# A Minibinder Against a GrpB Family Protein, Round by Round

Our target was a GrpB family protein from Halobacteria, possibly one domain of a longer chain. Every verdict on binding here, like every structure, came from a computer's prediction, not from a bench measurement.

Target sequence: MSETPIKVVEYNPNWPNQFKSERQRLTTVLNEYTARIEHIGSTAVEGLRAKPIIDITAVVTDLNGLWGDIDKLSAGFGYELSHIPSNWLFLQRTEDSGQSYNLHLIKESSNQWKDDLLFREYLRSYPDVRNEYATVKQEAAESHPNNITEYNAAKNDFCASVLERAKDDDSIQISTRES

Starting binder: RRMSKEEVERELKKLVRREAKRNPNYGEDFVDELIRSLVSLMREMIEEGGMDPDEFFRRMRRFIKRKLR

Predicted structure:
Amino acid sequence: MSETPIKVVEYNPNWPNQFKSERQRLTTVLNEYTARIEHIGSTAVEGLRAKPIIDITAVVTDLNGLWGDIDKLSAGFGYELSHIPSNWLFLQRTEDSGQSYNLHLIKESSNQWKDDLLFREYLRSYPDVRNEYATVKQEAAESHPNNITEYNAAKNDFCASVLERAKDDDSIQISTRES
Amino acid sequence: RRMSKEEVERELKKLVRREAKRNPNYGEDFVDELIRSLVSLMREMIEEGGMDPDEFFRRMRRFIKRKLR
């Protein structure tokens, strides 16, 4: 199969409101099984060019309970299971307007959700690094316009270095409050 | 009668391979990776989580048929 062209667009200031609306919808199914529902990825960082897909992480504390209700996400909310990563389940939804959402159901015991939040907070705190990431993404998209695997690989070293810096930065913290 | 974990694993592998043969666009590496992901999830949900193997199989059968359509 040929891959869809990579599209990186300017930051859309409506992305936070779209996330908030979707979080409200998701809460009706996920609230009793999750500790928190967070806006992650590039669309969660103001001013950052991004693929126009809203990434959402739900931190799951009750896997069995949520599994018992998982069909509600498809039947009433339009999500379809797309991948089964090691940190649990990845679902996708596209609404009638064309806006797409990635729902990451991530085990609370996984470090991945904490890493995603640290990455987000670091880019929010350091505009120069945010701008550098925008350049890295643009160059990756120009070099690999039809290959999502190579596009992602081209960003890996930068993203790993940012996460390492975020973990070493005492001013960068994530909340542990319940949702 | 409730399926054993071993029966679930066997039936999932058979289903993935059967469905993938119907569409020549799926290469062996993709099929193998999907099988590994399903088996890993099966072990987590059934073996560690105590989930009903029949329910797990039913849901993954739906996913496999959709994914490989």
């Amino acid at each position: 199969m040929s891959e869809t062209p990579i599209k990186v667009v300017e930051y859309n200031p409506n992305w936070p409101n779209q996330f908030k609306s979707e979080r409200q919808r998701l809460t009706t199914v996920l609230n009793e099984y999750t500790a928190r529902i967070e806006h992650i990825g590039s669309t969660a960082v103001e001013g950052l060019r991004a693929k126009p897909i809203i990434d959402i992480t739900a931190v799951v504390t009750d896997l069995n309970g949520l599994w018992g209700d998982i069909d509600k996400l498809s039947a009433g909310f339009g999500y379809e299971l797309s991948h089964i990563p090691s940190n649990w389940l990845f679902l996708q939804r596209t609404e009638d307007s064309g806006q797409s959402y990635n729902l990451h159901l991530i085990k609370e015991s996984s470090n991945q959700w904490k890493d995603d939040l640290l990455f987000r907070e670091y880019l929010r705190s350091y505009p120069d690094v945010r701008n550098e990431y925008a350049t890295v993404k643009q160059e990756a998209a120009e070099s690999h316009p039809n290959n999502i695997t190579e596009y992602n690989a081209a960003k890996n070293d930068f993203c790993a270095s940012v996460l390492e810096r975020a973990k070493d930065d005492d001013s960068i913290q994530i909340s542990t409050r319940e949702s | 009668r409730r399926m054993s974990k071993e029966e679930v694993e066997r039936e999932l592998k058979k289903l993935v391979r059967r469905e993938a043969k119907r569409n020549p666009n799926y290469g062996e590496d993709f099929v193998d990776e999907l099988i590994r992901s399903l088996v890993s999830l099966m072990r987590e949900m059934i073996e560690e989580g105590g989930m009903d193997p029949d329910e797990f199989f039913r849901r993954m059968r739906r996913f496999i048929k959709r994914k490989l359509r």

The starting design was a 69-residue minibinder that laid its second and third helices against the target. In the model, binder Leu38 and Leu41 rested on target Ile84, while binder Met45, Met51, Phe56 and Met60 gathered around target Trp67. Charge pairs framed this greasy middle: binder Glu44 with target Lys107, Arg62 with Asp71, and Arg66 with Glu80. Binder Phe63, on helix 3, covered target Leu81, Ser82 and Ile84.

In each round, one or two mutations were made to the best design so far, which I'll call the template.

## Round 1: M51V + F63W

The M51V + F63W variant's engagement with the target likely intensified, and both mutations entered the template. Met51, in the loop between helices 2 and 3, had touched target Trp67; Val51 kept that contact and added Asn64. On helix 3, Trp63 held on to target Leu81 and Ile84, and its side chain hydrogen-bonded to the backbone of Leu81. Tryptophan's larger, aromatic side chain, which can also hydrogen-bond, may have helped, but the two changes were not separated.

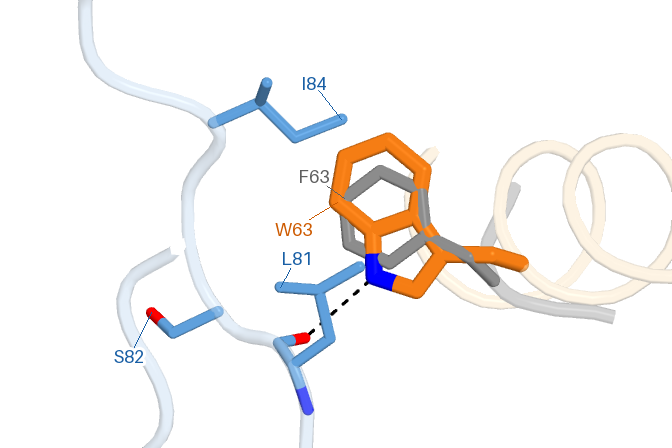
Close-up of F63W, with the old side chain in gray, the new one in orange, and target residues Leu81, Ser82 and Ile84 in blue. Dashes in these pictures mark polar contacts in a single prediction; a bond that most other predictions lack is treated as absent in the text.

## Round 2: S37G + E44D

S37G + E44D was scored against the template, and its predicted binding was judged better, so both mutations were carried forward. On helix 2, Ser37 had lain against target Ile84 and hydrogen-bonded to its backbone; Gly37 kept only a faint touch. Asp44 preserved the salt bridge to target Lys107 and gained a hydrogen bond to Trp88. That extra polar contact could have outweighed the loss at 37, though the pair was only seen together.

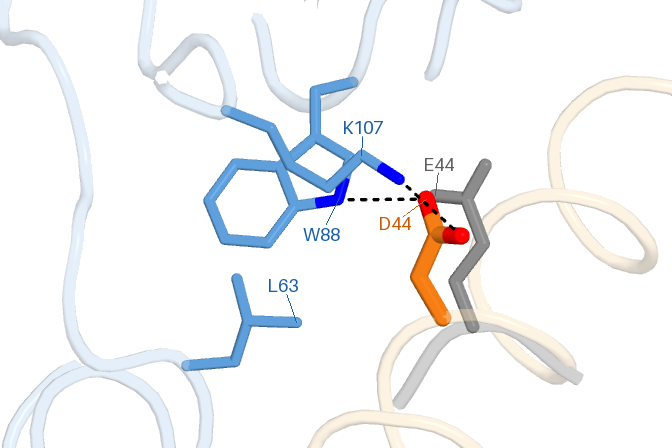
Close-up of E44D, with target residues Leu63, Trp88 and Lys107.

## Round 3: M45R + G49T

Basically, M45R + G49T pushed predicted binding sharply downward, and the template stayed as it was. Met45, on helix 2, had nestled among target Leu63, Trp67 and Trp88, while Gly49 sat near Leu63 and Asn64, one helical turn along. The model could not place the mutant reliably, so there were no new contacts to read. A charged arginine in that greasy pocket is a plausible culprit, but so is the bulkier Thr49.

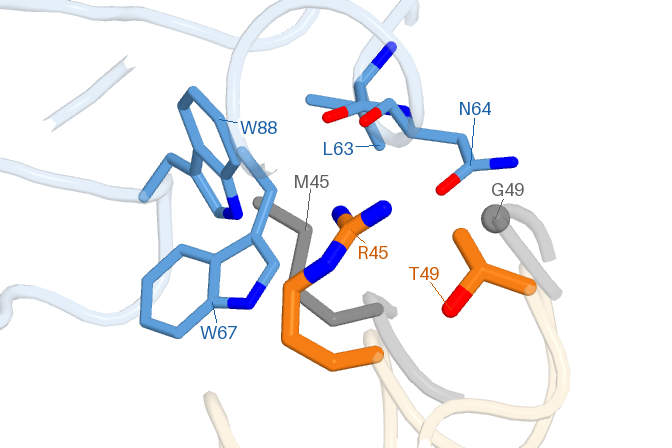
Close-up of M45R and G49T, with target residues Leu63, Asn64, Trp67 and Trp88.

## Round 4: D44V + G50Q

We assessed D44V + G50Q; the binder was predicted to underperform the template by a wide margin, and neither mutation was kept. Asp44 had bridged to target Lys107 and hydrogen-bonded to Trp88. Val44 only grazed Asn87 and Lys107. At 50, in the loop, glutamine made the same faint touch on target Asn64 as glycine had. The likeliest reason is that uncharged valine could not pair with the lysine.

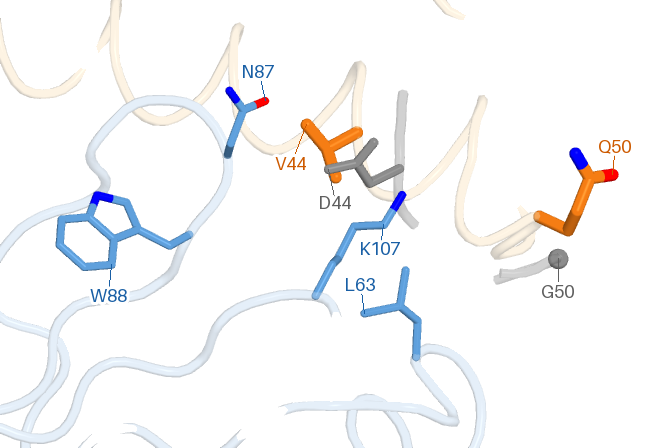
Close-up of D44V and G50Q, with target residues Leu63, Asn87, Trp88 and Lys107.

## Round 5: R59K

The model suggested that R59K left affinity for the target about where it was, and the template kept its arginine. Arg59, on helix 3, had bridged to target Asp71, lain along Trp67 and Ile70, and hydrogen-bonded to the backbone of Trp67. Lys59 stayed on Trp67 and hydrogen-bonded to the backbone of both Trp67 and Gly68. It lost the salt bridge, but binder Arg62 picked one up with the same aspartate. Keeping the positive charge probably made this an easy swap.

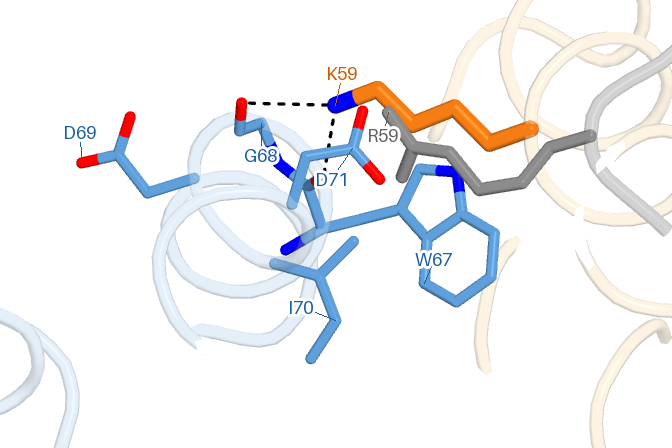
Close-up of R59K, with target residues Trp67, Gly68, Asp69, Ile70 and Asp71.

## Round 6: D44F + G49S

The D44F + G49S variant's engagement with the target likely faded badly, so the template was unchanged. Phe44 leaned on target Leu63 and Lys107 but gave up Asp44's salt bridge and its hydrogen bond to Trp88. Nearby, binder Glu48 lost its own bridge to Lys107. Ser49 did gain a backbone hydrogen bond to target Asn64. Losing negative charge beside the lysine probably hurt, although Ser49 may share the blame.

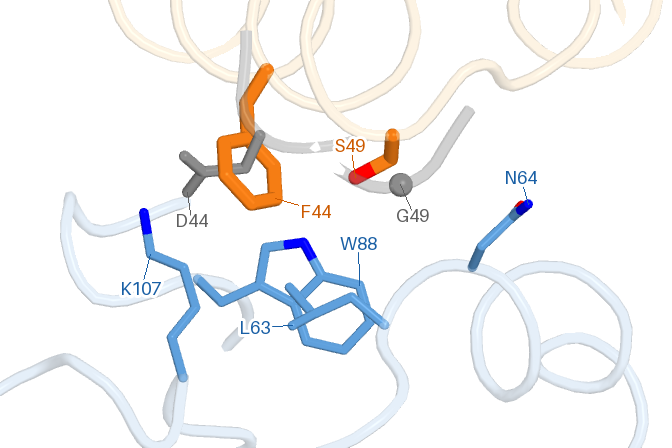
Close-up of D44F and G49S, with target residues Leu63, Asn64, Trp88 and Lys107.

## Round 7: L38V + M45Q

L38V + M45Q was scored against the template, and its predicted binding was judged far worse; both were dropped. On helix 2, Leu38 had covered target Ile84, which the smaller Val38 hardly reached. Gln45 held on to Trp67 but lost Met45's contacts with Leu63 and Trp88. Trading greasy surface for a polar side chain likely cost something at 45, but the round can't say which mutation did more.

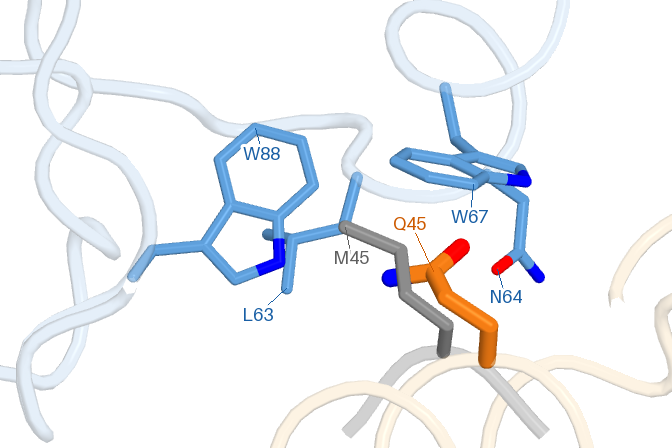
Close-up of M45Q, with target residues Leu63, Asn64, Trp67 and Trp88.

## Round 8: L34Y

Basically, L34Y pushed predicted binding upward, and Tyr34 joined the template. Leu34, near the start of helix 2, had no steady contact. Tyr34 settled against target Ile84 and Pro85, and its side chain hydrogen-bonded to the backbone of Ser82. The whole binder shifted: Phe30 and Glu33 now met Pro85, while Leu38 and Leu41 let go of Ile84. Tyrosine probably suited this spot because it offers both an aromatic face and a polar hydroxyl.

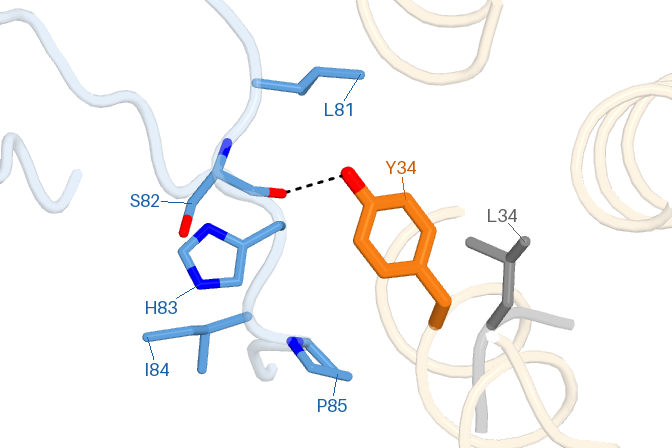
Close-up of L34Y, with target residues Leu81, Ser82, His83, Ile84 and Pro85.

## Round 9: Y34L + F56M

We assessed Y34L + F56M; the binder was predicted to fall far short of the template, which stayed put. Leu34 touched target Ile84 but lost Pro85 and the hydrogen bond at Ser82. On helix 3, Phe56 had rested on target Trp67, and Met56 held nothing steadily. The pose moved again, taking Phe30 and Glu33 off Pro85. Both positions gave up an aromatic ring, a likely but unseparated cost.

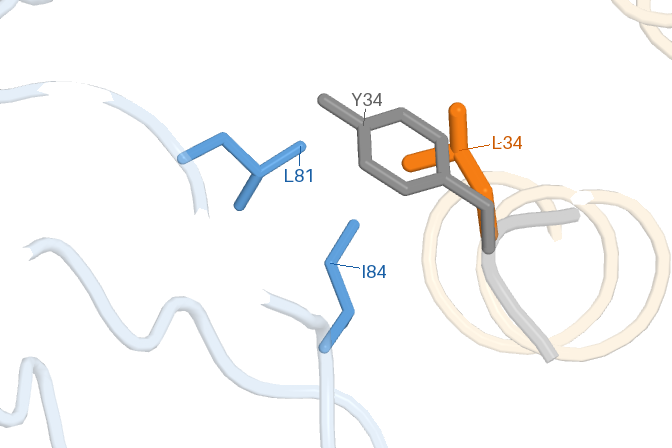
Close-up of Y34L, with the old binder laid onto the new pose and target residues Leu81 and Ile84.

## Round 10: K67E

The model suggested that K67E left affinity for the target lower than before, so Lys67 remained. Near the end of helix 3, Lys67 had formed a salt bridge with target Glu80 and touched Leu81 and His83. Glu67 hydrogen-bonded to the backbone of His83 and met Ser82, but the bridge was gone. A negative side chain cannot pair with a glutamate, which probably explains the drop.

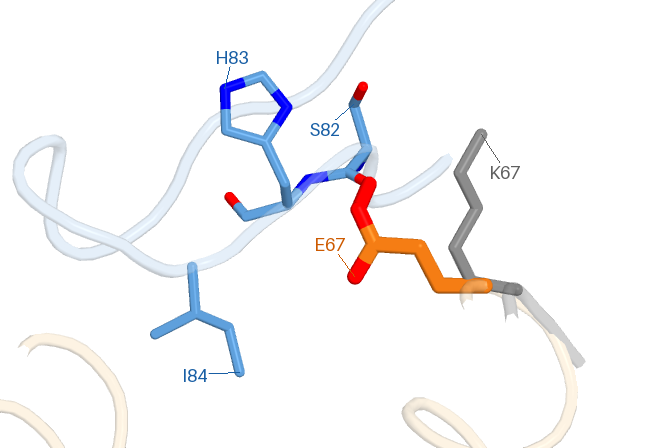
Close-up of K67E, with the old binder laid onto the new pose and target residues Ser82, His83 and Ile84.

## Round 11: R66K

The R66K variant's engagement with the target likely remained steady, and Arg66 stayed in the template. By this stage Arg66, on helix 3, only brushed target Ser74; Lys66 hydrogen-bonded to it. The positive charge was unchanged, and one extra hydrogen bond evidently made little difference to the prediction.

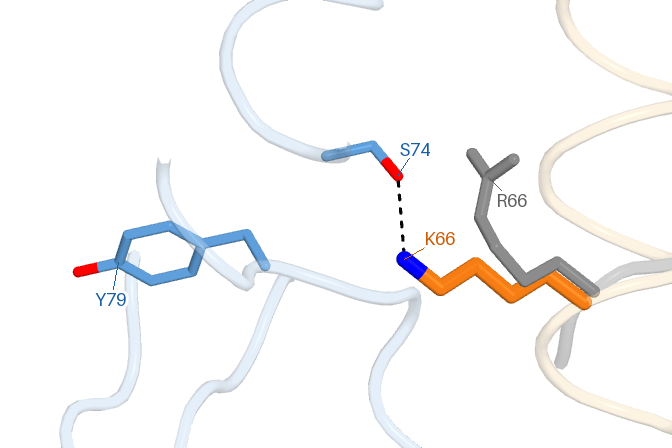
Close-up of R66K, with target residues Ser74 and Tyr79.

## Round 12: R43D

R43D was scored against the template, and its predicted binding was judged about equivalent, so the mutation was not adopted. Position 43, on helix 2, had no steady target contact with either residue. Even a reversal of charge mattered little there, presumably because nothing on the target was close enough to respond.

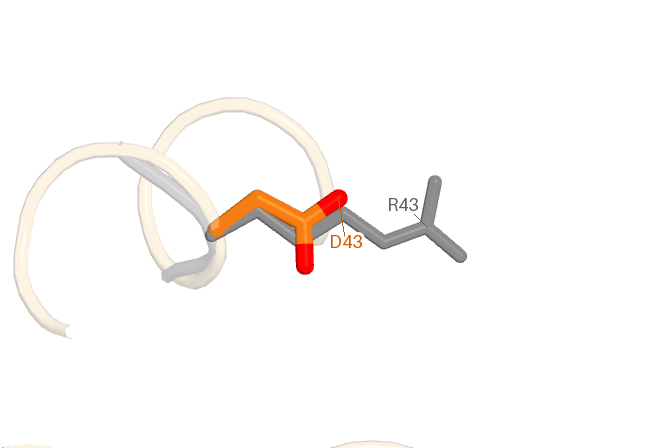
Close-up of R43D, where no target residue is close enough to be drawn.

## Round 13: G37P + E55Q

Basically, G37P + E55Q pushed predicted binding a long way downward, and the template held. Pro37 gained contact with target Ile84, yet the binder shifted: Phe30 and Glu33 left Pro85, and Tyr34 lost its hydrogen bond to Ser82's backbone. At 55, on helix 3, both residues made the same light touch on Trp67. Proline sits awkwardly inside a helix, which may be why the neighbors moved.

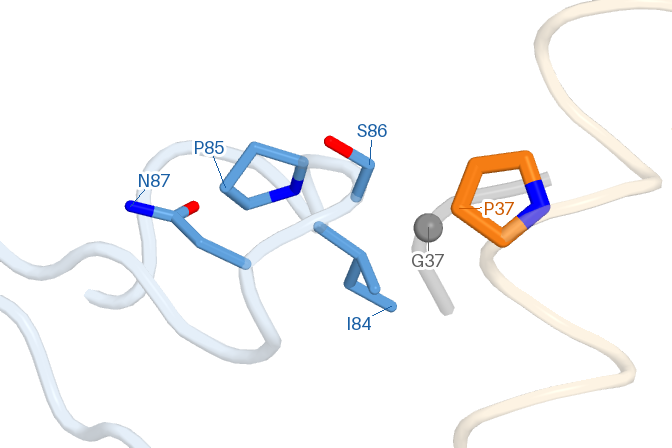
Close-up of G37P, with target residues Ile84, Pro85, Ser86 and Asn87.

## Round 14: E33W + S40Q

We assessed E33W + S40Q; the binder was predicted to underperform the template heavily, and neither mutation survived. Trp33 kept target Pro85 and added His83, but binder Phe30 lost Pro85 and Tyr34 lost its hydrogen bond. Gln40, also on helix 2, touched only Asn87, where Ser40 had also grazed Trp88. Bulky Trp33 may have crowded its neighbors, though Gln40 was larger too.

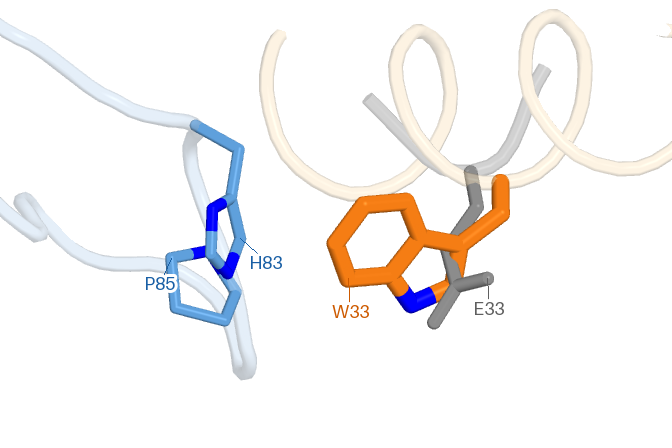
Close-up of E33W, with target residues His83 and Pro85.

## Round 15: G49A

The model suggested that G49A left affinity for the target far lower than before, and Gly49 was retained. Ala49 kept the backbone hydrogen bond to target Asn64 and even gained contact with Leu63. Farther up helix 2, though, Phe30 and Glu33 came off Pro85, and Tyr34 lost its hydrogen bond. This mutation stood alone, so the blame was its own: probably there was no room for even one extra methyl group.

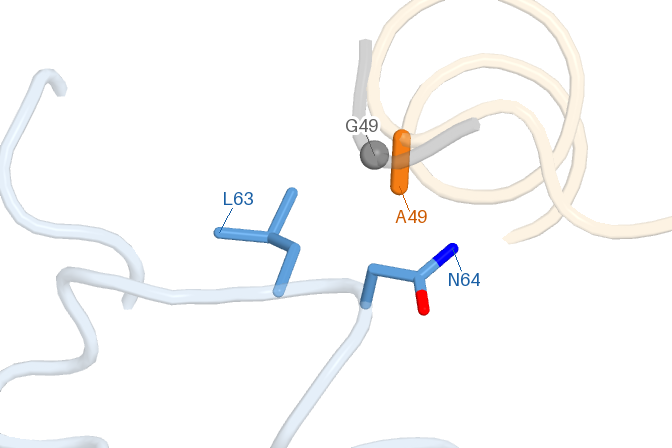
Close-up of G49A, with target residues Leu63 and Asn64.

## Round 16: E48D + M60R

The E48D + M60R variant's engagement with the target likely faded severely, leaving the template intact. On helix 2, Glu48 had bridged to target Lys107 and covered Leu63; the shorter Asp48 only skimmed both. On helix 3, Met60 had lain against Trp67, whereas Arg60 lightly touched Leu81 instead. Reduced reach at 48 and added charge at 60 are both reasonable suspects.

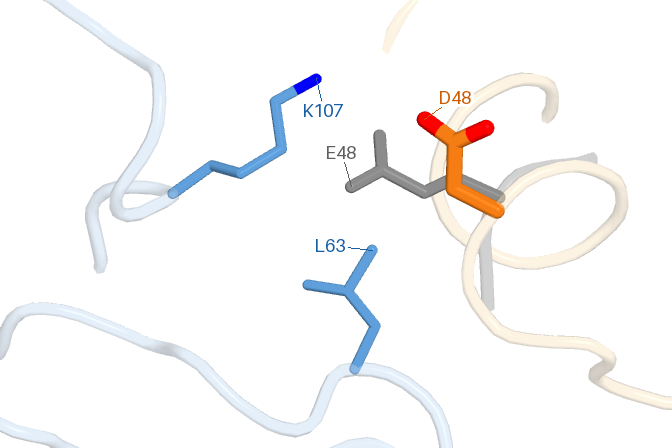
Close-up of E48D, with target residues Leu63 and Lys107.

## Round 17: D44L + W63I

D44L + W63I was scored against the template, and its predicted binding was judged far worse; the template was kept. Trp63 had spanned target Ile70, Leu73, Ser74, Tyr79, Glu80, Leu81 and Leu91, with a hydrogen bond to Asp71. Ile63 kept only Leu81. Leu44 met Leu63 and Trp88 but lost the bridge to Lys107. The smaller side chain at 63 and the missing charge at 44 probably both hurt.

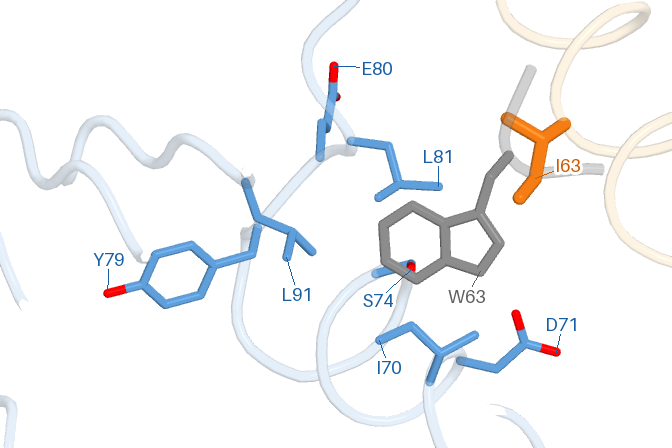
Close-up of W63I, with target residues Ile70, Asp71, Ser74, Tyr79, Glu80, Leu81 and Leu91.

## Round 18: L41F + G49A

Basically, L41F + G49A pushed predicted binding far downward, and the template stood. Phe41, on helix 2, kept Leu41's contacts with target Trp88 and Leu89 and added Trp67. Meanwhile Ala49 lost the backbone hydrogen bond to Asn64, and the contacts at Pro85 disappeared again. G49A had already done similar damage alone, so L41F remained unjudged.

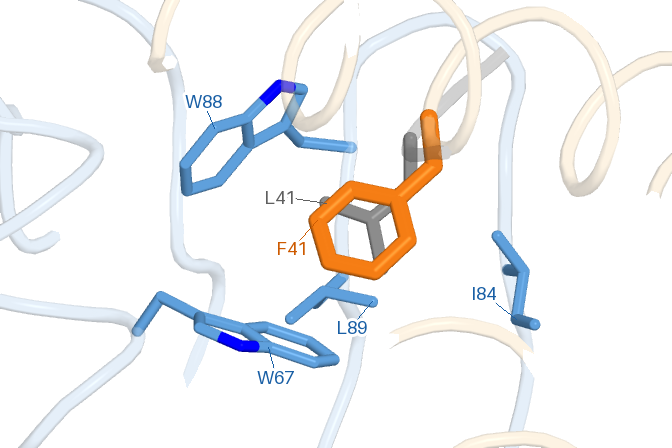
Close-up of L41F, with target residues Trp67, Ile84, Trp88 and Leu89.

## The design that came through

The overall best was the Round 8 design, carrying L34Y, S37G, E44D, M51V and F63W. It was predicted to bind far better than the starting design.

Final binder: RRMSKEEVERELKKLVRREAKRNPNYGEDFVDEYIRGLVSLMRDMIEEGGVDPDEFFRRMRRWIKRKLR

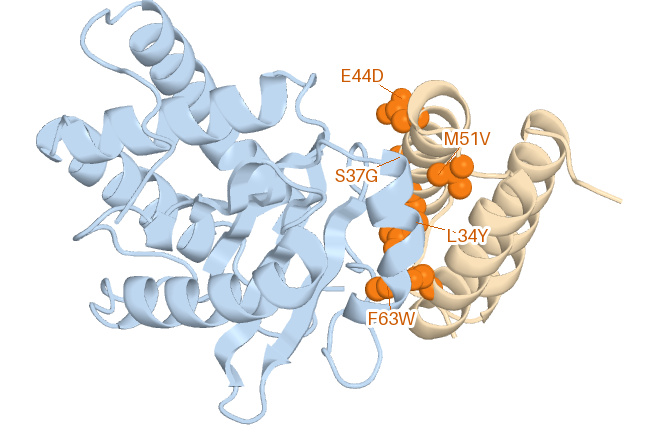
The whole final complex, with the target in pale blue, the binder in pale orange, and side chains that differ from the start as orange spheres.

## What this target wants from a binder

The predictions favored a greasy center edged with charge. Around target Trp67, they favored Met45, Phe56 and Met60; polar or charged replacements at 45 and 60 went with large losses, always alongside another mutation. Position 63 seemed to want a broad aromatic, with tryptophan the best seen, though never tested alone. Position 34 gave a cleaner lesson: tyrosine by itself improved on leucine, reaching target Ser82, Ile84 and Pro85.

Near target Lys107, the predictions favored acids: aspartate at 44 and glutamate at 48. Valine, phenylalanine and leucine at 44 each came with a large loss, though always in a pair. Opposite target Glu80, position 67 called for a positive charge. Positions 59 and 66 accepted either arginine or lysine, and 43 tolerated a charge reversal.

The firmest warning concerned position 49: keep glycine. Alanine alone was predicted to be very costly, and serine and threonine fared no better in pairs. Proline at 37 and tryptophan at 33 also look best avoided, with the doubt that each had a partner. And a new contact was no guarantee: several variants gained one locally while losing the grip on Pro85 and Ser82 elsewhere.